The target is Protein RecA from Actinomycetota: MGSRITNLAELAGSGLLSGAAALQRTMPLLAAFDELLPQAAVQRGSVVECDGAAAVSLALALAAGPSQAGAWVGVAGLAEVSVAAAVELGLAPERLVMVAEPAQRFDDAQWADVLAAMIDGFDVLLLGPGVHGVRAGTARRLSARLQQRGAVMFTVAGVGGAPGPFGADLRFVATDTAWQGLGEGHGVARGRRVSVQLDGRRVPRARRAELWLPTADGAVEAVSSTVAPLPAPLPAPLSVPLSATG

The starting design is a 92-residue minibinder: MRYNIYRYESDDIYVQVFAEADEDGEGVAILGVVVEDTSGDPDTYLFADAEVDEDDIIQVDIYRVSKKDDDDEKLALTLKFKLNEDNELEQI

In silico complex, binder last:
Amino acid sequence: MGSRITNLAELAGSGLLSGAAALQRTMPLLAAFDELLPQAAVQRGSVVECDGAAAVSLALALAAGPSQAGAWVGVAGLAEVSVAAAVELGLAPERLVMVAEPAQRFDDAQWADVLAAMIDGFDVLLLGPGVHGVRAGTARRLSARLQQRGAVMFTVAGVGGAPGPFGADLRFVATDTAWQGLGEGHGVARGRRVSVQLDGRRVPRARRAELWLPTADGAVEAVSSTVAPLPAPLPAPLSVPLSATG
Amino acid sequence: MRYNIYRYESDDIYVQVFAEADEDGEGVAILGVVVEDTSGDPDTYLFADAEVDEDDIIQVDIYRVSKKDDDDEKLALTLKFKLNEDNELEQI
């Protein structure tokens, strides 16, 4: 009855491979991304570009799903990002590594070496705009390595809008639409509502969704047809489950 | 479910392409490409380069790349798909 499964699929299905099964072809994103990508999933080996006013927050939010699912995240070239900011958007600090950059920043040869090491060491790469200085031939070779390793690259677009040498299988563009909770005089904390557009080499017709990035409570959620986030059910005792998201 | 899976299989290369046709049947997006090297060649690996053009034609190019010299690559396979009148992906 299991003879329709390949030997590799049988090994993966038997539970012998923990958490990082080589046959897993996607990484889970936060459920907030379901309207943009089916099942809120990104293909391993993808190059993903983030652009727009909220590009860094968007890149962190995209990495949060894989991080919560056990992925190791390496960050390079985003000096403005702190561990605290990453944790606020849902990244697991115990699987997060910030790669130190020299004061003069990486030059193009240094970027190539750093990226090669990061692809070998991490499941997810979060990369600042400097990465786009890598020469096109080098970027192609690194992209092939990314696919071989099954890692995912999230880049922040450079100023000026020219595509980087890695291209963008997927491109997420974030705009800052509004902070909500102001103007009514009632809000203590504000949520940031952001319009997100998805396009790219694999998605030629743009898709749009609106996200809380984040809600007033710090969550990344879809702004779908739901009226407002309902308050969480109150647990009578404070024995709160540790796994709040899948 | 509105997405299609196309499977290509030869002695050397196995490919699955996952694509979604939008609700009006006018557009297509690539959701994923799975490539498996079935050649048994220990000195090479495969790289997939996939995109959709402005005419909604999916093109998947598979390159065989030398492990010893990443500049040494050869185009091993090109697959092209288009939506047919039944809103199904059809190889062209």
């Amino acid at each position: 009855m299991g003879s329709r499964i390949t030997n590799l699929a049988e090994l993966a299905g038997s539970g012998l491979l923990s958490g990082a099964a080589a046959l897993q072809r996607t990484m889970p994103l936060l459920a907030a991304f379901d309207e943009l990508l089916p099942q809120a999933a990104v293909q391993r080996g993808s190059v993903v570009e983030c652009d727009g006013a909220a590009a860094v927050s968007l890149a962190l939010a995209l990495a949060a799903g894989p991080s919560q699912a056990g992925a190791w995240v390496g960050v390079a070239g985003l000096a403005e990002v702190s561990v605290a900011a990453a944790v606020e958007l849902g990244l697991a600090p115990e699987r997060l590594v910030m790669v130190a950059e020299p004061a003069q920043r990486f030059d193009d040869a240094q970027w190539a070496d750093v990226l090669a090491a990061m692809i070998d060491g991490f499941d997810v790469l979060l990369l600042g705009p400097g990465v786009h200085g890598v020469r096109a031939g080098t970027a192609r070779r690194l992209s092939a390595r990314l696919q071989q390793r099954g890692a995912v690259m999230f880049t922040v677009a450079g100023v000026g809008g020219a595509p980087g040498p890695f291209g963008a299988d997927l491109r997420f563009v974030a705009t800052d639409t509004a902070w909500q909770g102001l103007g009514e005089g009632h809000g203590v904390a504000r949520g940031r509502r952001v319009s997100v557009q998805l396009d790219g080499r694999r998605v030629p017709r743009a898709r749009r969704a609106e996200l809380w990035l984040p809600t007033a409570d710090g969550a990344v959620e879809a702004v779908s047809s739901t009226v407002a986030p309902l308050p969480a059910p109150l647990p009578a005792p404070l024995s709160v489950p540790l796994s709040a998201t899948g | 479910m509105r997405y299609n899976i196309y499977r290509y299989e030869s002695d050397d290369i196995y490919v699955q392409v996952f694509a979604e046709a939008d609700e009006d049947g006018e557009g297509v997006a690539i959701l994923g490409v799975v490539v498996e090297d079935t050649s048994g060649d220990p000195d090479t690996y495969l790289f997939a380069d996939a995109e959709v053009d402005e005419d909604d034609i999916i093109q998947v190019d598979i390159y065989r790349v030398s492990k010893k010299d990443d500049d040494d690559e050869k185009l091993a396979l090109t697959l092209k798909f288009k939506l047919n009148e039944d809103n199904e992906l059809e190889q062209i």

The site is rich in arginine. Binder strand 4 lies against the target helix spanning Arg140 to Gln148, while strands 3 and 4 form backbone hydrogen bonds with the target loop spanning Arg201 to Arg205. All structures and substitution effects described here are computed rather than measured. Each trial is compared with the parent, the best design up to that point.

## Trial 1

If valine 34 to tyrosine and valine 52 to proline are introduced, the target is predicted to find the binder a looser partner. Binder position 34 still meets target Arg25, but position 52 loses its backbone hydrogen bond to target Arg201. Proline's lack of an amide hydrogen may be responsible, although neither substitution is tested alone.

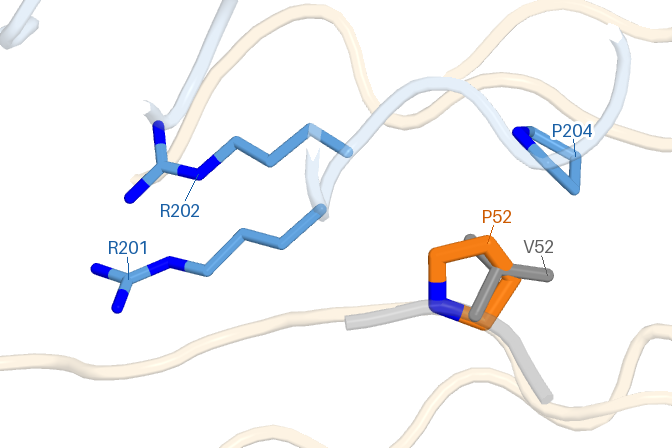
Valine 52 to proline beside target Arg201, Arg202 and Pro204, with the old side chain gray, the new one orange and target residues blue. Only one of the repeated predictions is pictured each time, with dashes for its possible hydrogen bonds; some don't hold up in repeat predictions, and the text doesn't count them.

## Trial 2

In the aspartate 56 to asparagine variant, the predicted interaction is strengthened, and this design becomes the parent. The strand 5 residue gives up its salt bridge to target Arg205, which pairs with binder Asp24 in a shifted pose. That alternative pairing may suit the complex better.

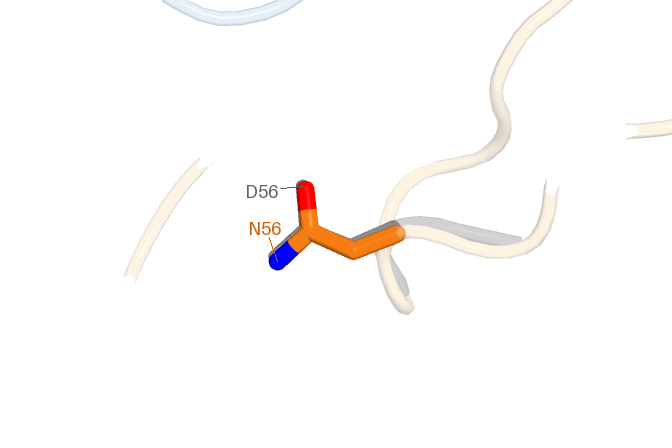
Aspartate 56 to asparagine, with no target residue close enough to draw.

## Trial 3

As for tyrosine 45 to glutamate, the design is predicted to bind better, and the substitution is kept. On strand 4, tyrosine rests against target Ala144 and Gln148. Glutamate retains the Gln148 contact and forms a salt bridge with target Arg145, suggesting that an acid better complements this basic helix.

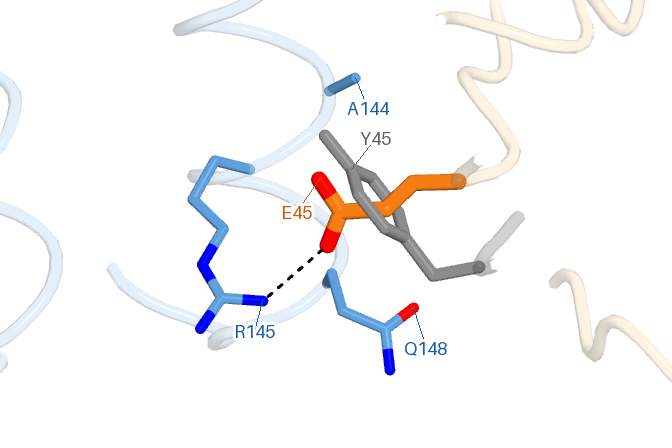
Tyrosine 45 to glutamate beside target Ala144, Arg145 and Gln148.

## Trial 4

Aspartate 71 to tryptophan: predicted binding deteriorates sharply versus the parent. This loop residue exchanges a salt bridge with target Arg135 for packing against target Arg141, and binder Asp70 also loses its bridge to Arg135. The bulky ring probably unsettles the acidic loop.

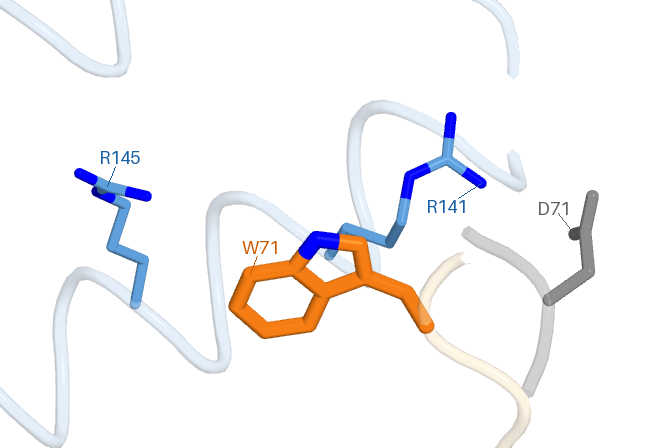
Aspartate 71 to tryptophan beside target Arg141 and Arg145.

## Trial 5

The prediction for isoleucine 30 to tyrosine with aspartate 37 to isoleucine is a setback. On strand 3, binder residue 30 moves from target Arg202 to Leu37 and Pro38, ceding its backbone hydrogen bond to binder Leu31. Binder position 37 has no stable contact before or after, but cannot be excluded as a cause.

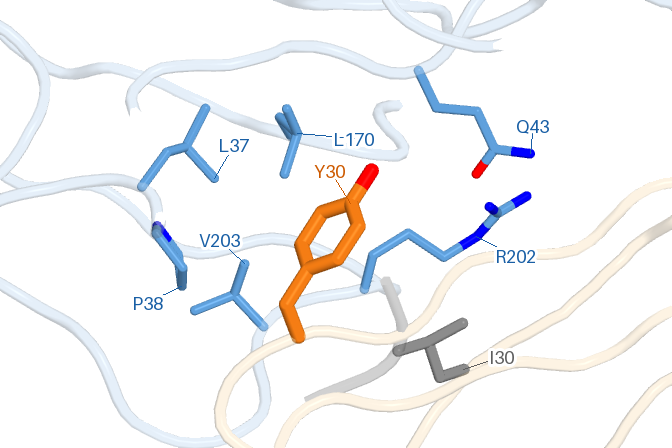
Isoleucine 30 to tyrosine near target Leu37, Pro38 and Arg202.

## Trial 6

If serine 66 to isoleucine is introduced, the binder is expected to be a much looser partner. Both side chains, on strand 5, only graze target Arg141. The pose shifts, but the contacts do not explain the loss.

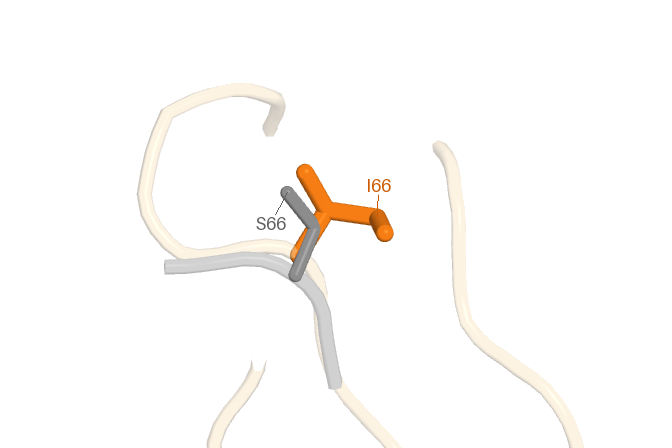
Serine 66 to isoleucine, with no target residue close enough to draw.

## Trial 7

In the aspartate 71 to leucine variant, the modelled interaction is weakened. The salt bridge to target Arg135 disappears, and leucine finds no replacement partner. Together with the tryptophan result, this suggests that the position needs a polar group.

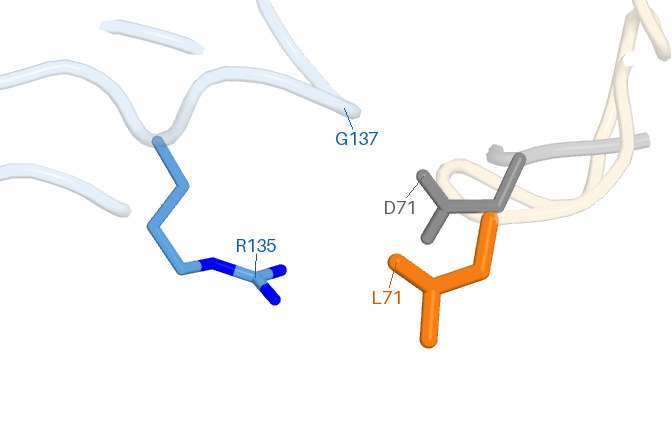
Aspartate 71 to leucine beside target Arg135 and Gly137.

## Trial 8

With valine 15 to alanine and phenylalanine 47 to leucine, the design is predicted to bind better, and both are carried forward. Binder position 15 stays out of contact, while binder Leu47 covers the same target residues as phenylalanine: Arg140, Ser143, Ala144 and Gln147. Binder Asp49 gains a salt bridge to target Arg140. Leucine may fit the helix more comfortably, although the two effects are not separated.

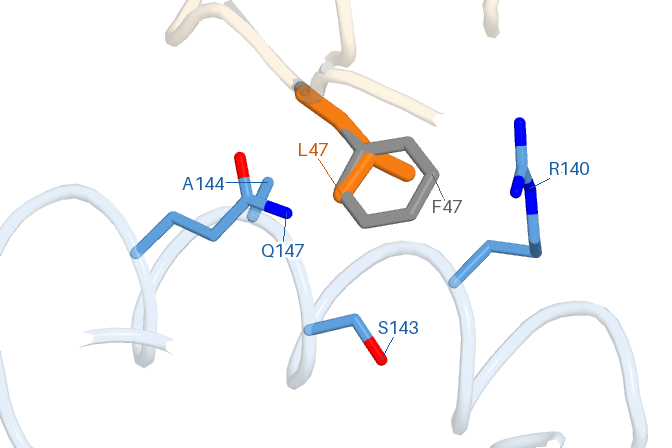
Phenylalanine 47 to leucine beside target Arg140, Ser143, Ala144 and Gln147.

## Trial 9

Arginine 7 to glutamate, glutamate 36 to histidine and glutamate 45 to tyrosine: computed binding falls far below the parent's. Binder position 7 has no lasting contact, but positions 36 and 45 lose salt bridges to target Arg25 and Arg145, respectively. Removing these acids plausibly contributes, consistent with trial 3.

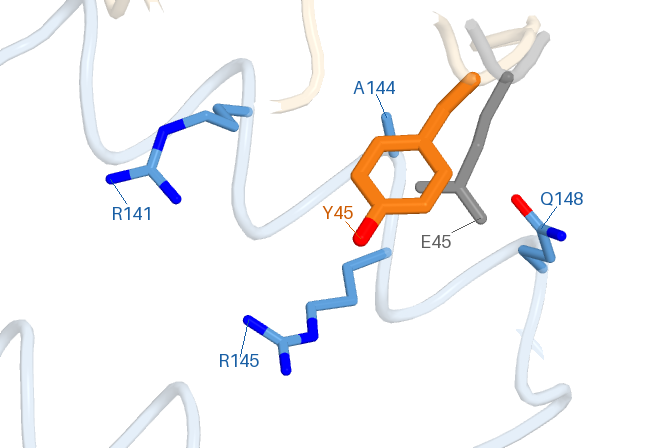
Glutamate 45 to tyrosine beside target Arg141, Ala144, Arg145 and Gln148.

## Trial 10

Isoleucine 5 to leucine, tyrosine 14 to aspartate and valine 52 to isoleucine amount to a predicted improvement, and all three enter the parent. Binder Ile52 preserves the backbone hydrogen bond to target Arg201 and extends its packing from Pro204 to Arg202 and Val203. Binder Leu5 brushes target Leu8, and binder Asp14 makes no stable contact. Fuller packing against the loop is a plausible cause, though not an isolated one.

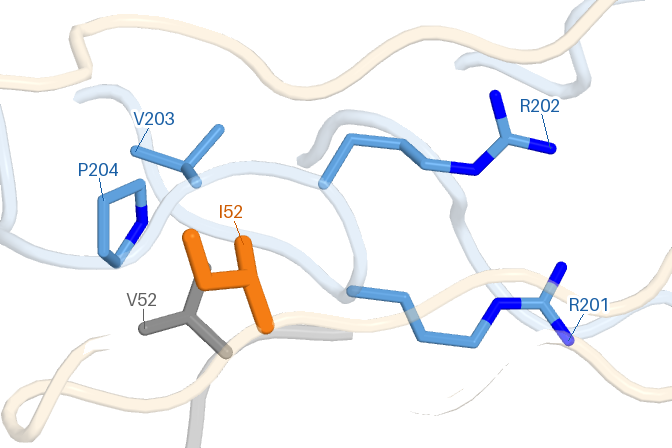
Valine 52 to isoleucine beside target Arg201 through Pro204.

## Trial 11

If arginine 2 to isoleucine and aspartate 69 to tyrosine are introduced, a far looser partnership is predicted. Binder residue 2 moves from target Leu17 to Arg4, and binder loop residue 69 loses its marginal contact with target Arg141. The binder adopts a different pose, which obscures any local explanation.

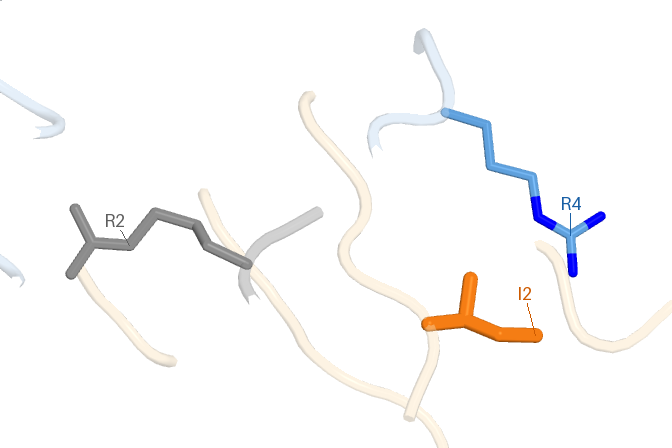
Arginine 2 to isoleucine beside target Arg4.

## Trial 12

In the variant with glutamate 45 to tyrosine, leucine 47 to aspartate and glutamate 88 to glutamine, the predicted interaction is greatly weakened. Binder positions 45 and 47 both leave the target helix, and position 88 no longer grazes target Ile5 and Thr6. Aspartate probably cannot replace leucine's nonpolar packing, though its share of the loss is unknown.

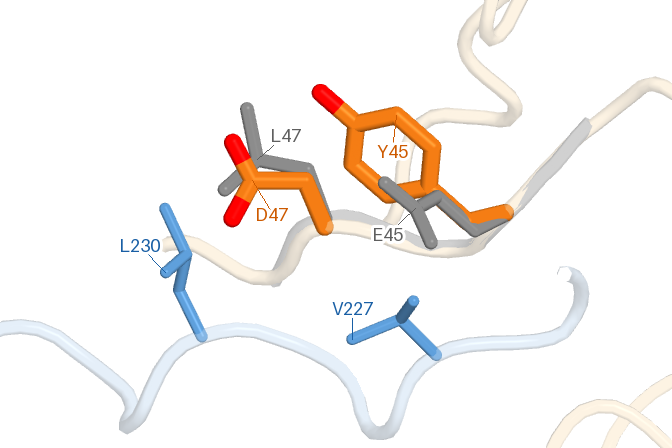
Leucine 47 to aspartate and glutamate 45 to tyrosine, with target Val227 and Leu230.

## Trial 13

As for aspartate 71 to asparagine, the design is expected to bind about as well as before, and the parent is retained. A hydrogen bond replaces the salt bridge to target Arg135. Given the leucine and tryptophan results, a polar contact seems to matter more here than charge.

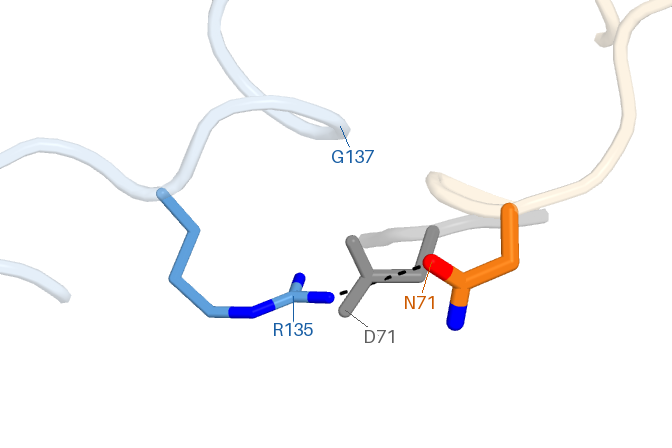
Aspartate 71 to asparagine beside target Arg135 and Gly137.

## Trial 14

Valine 28 to asparagine: modelled binding deteriorates greatly versus the parent. This binder loop residue loses its packing against target Pro204 and a backbone hydrogen bond to Arg205, and neighboring binder Ala29 and Ile30 also shed contacts. A polar amide is probably a poor match for the proline ring.

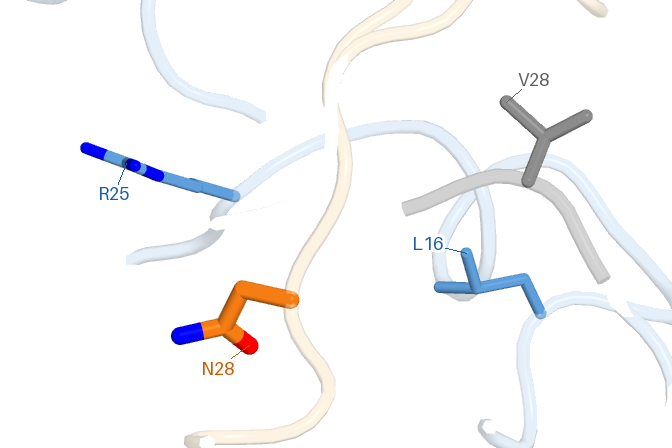
Valine 28 to asparagine, with target Leu16 and Arg25.

## Trial 15

The prediction for methionine 1 to glycine, glutamate 20 to lysine and leucine 89 to phenylalanine is a setback. Binder residue 1 loses faint contacts with target Ala12 and Gln39, while positions 20 and 89 still meet target Pro38 and graze target Ile5, respectively. Lysine may be unwelcome on this basic surface, but the contacts identify no single cause.

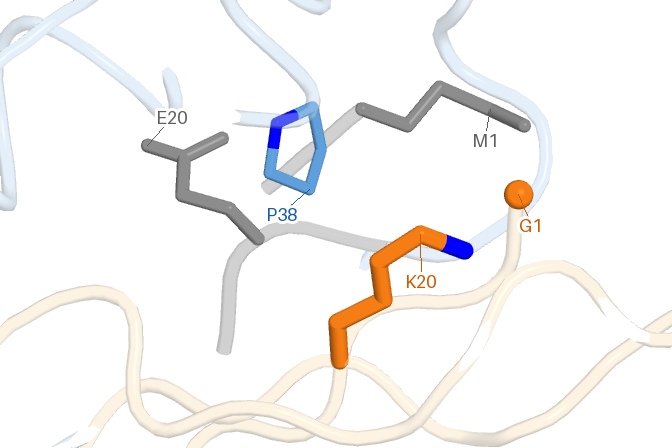
Methionine 1 to glycine and glutamate 20 to lysine, with target Pro38.

## Trial 16

If arginine 2 to methionine is introduced, the binder is predicted to be a comparable partner, and the parent stays. On strand 1, arginine rests against target Leu17. Methionine adds a backbone hydrogen bond there and reaches target Ala22 and Thr26, but lost packing at binder Glu20 and Val28 may offset these gains.

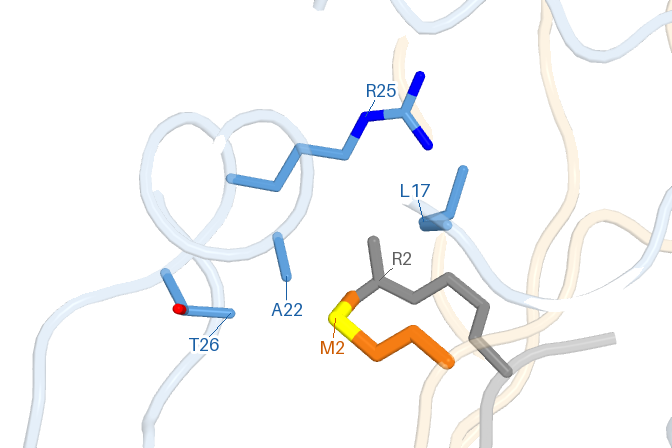
Arginine 2 to methionine beside target Leu17, Ala22, Arg25 and Thr26.

## Trial 17

In the variant with glutamine 16 to asparagine, glutamate 51 to tyrosine and glutamate 54 to aspartate, the computed interaction is much weaker. Binder position 16 remains out of contact, and binder Tyr51 extends from target Arg201 to Arg202. Binder residue 54 trades a backbone hydrogen bond with target Arg205 for one with Arg202 and a salt bridge to Arg207. These contacts belong to a different pose and do not explain the decline.

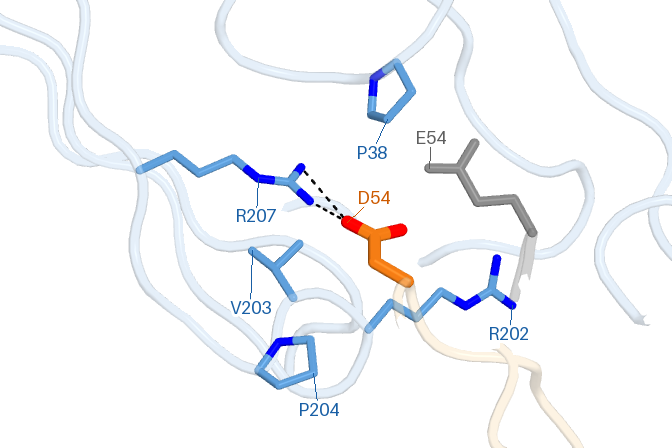
Glutamate 54 to aspartate near target Arg202, Pro204 and Arg207.

## Trial 18

Arginine 2 to asparagine, aspartate 49 to glutamate and serine 66 to glutamate amount to a predicted setback. Binder residue 2 leaves target Leu17, binder Glu49 bridges target Arg201 as well as Arg140, and binder position 66 still skims target Arg141. Packing lost at binder Phe18, Val28 and Ala29 may outweigh the added salt bridges.

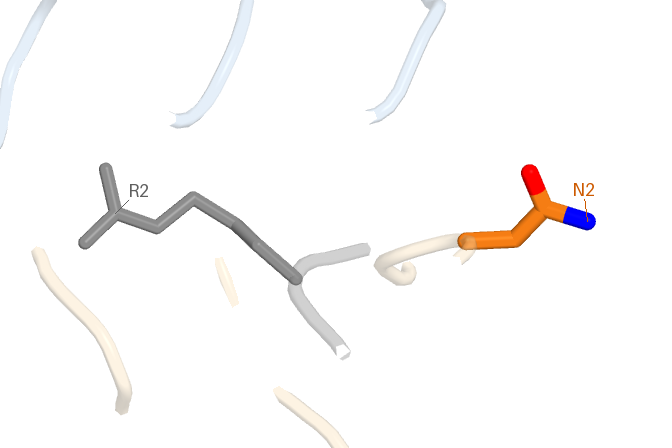
Arginine 2 to asparagine, with no target residue close enough to draw.

## The resulting design

The best design arises in trial 10 and has the sequence: MRYNLYRYESDDIDAQVFAEADEDGEGVAILGVVVEDTSGDPDTELLADAEIDEDNIIQVDIYRVSKKDDDDEKLALTLKFKLNEDNELEQI

It carries the substituted residues Leu5, Asp14, Ala15, Glu45, Leu47, Ile52 and Asn56. Its interface is modelled with confidence, and it is predicted to bind far better than the starting design.

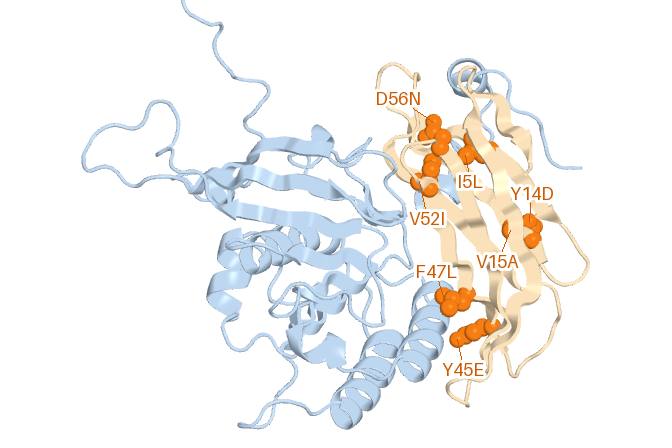
The final complex, with the target pale blue, the binder pale orange and side chains that differ from the start as orange spheres.

The predictions favor a binder whose strand 4 engages both the target's basic helix and its Arg201 to Arg205 loop. Against the helix, they favor glutamate at binder position 45 and a nonpolar residue such as leucine at 47. Against the loop, they favor valine at 28 and a branched aliphatic residue at 52 that preserves backbone hydrogen bonding. The evidence for 47 and 52 comes only from combined substitutions. Binder acids at 49, 70 and 73 pair with target arginines, while binder position 71 accepts aspartate or asparagine.

The predictions disfavor hydrophobic residues at binder position 71, asparagine at 28 and isoleucine at 66, and, less certainly, proline at 52 and aspartate at 47. Added contacts appear to offer little when they displace existing packing.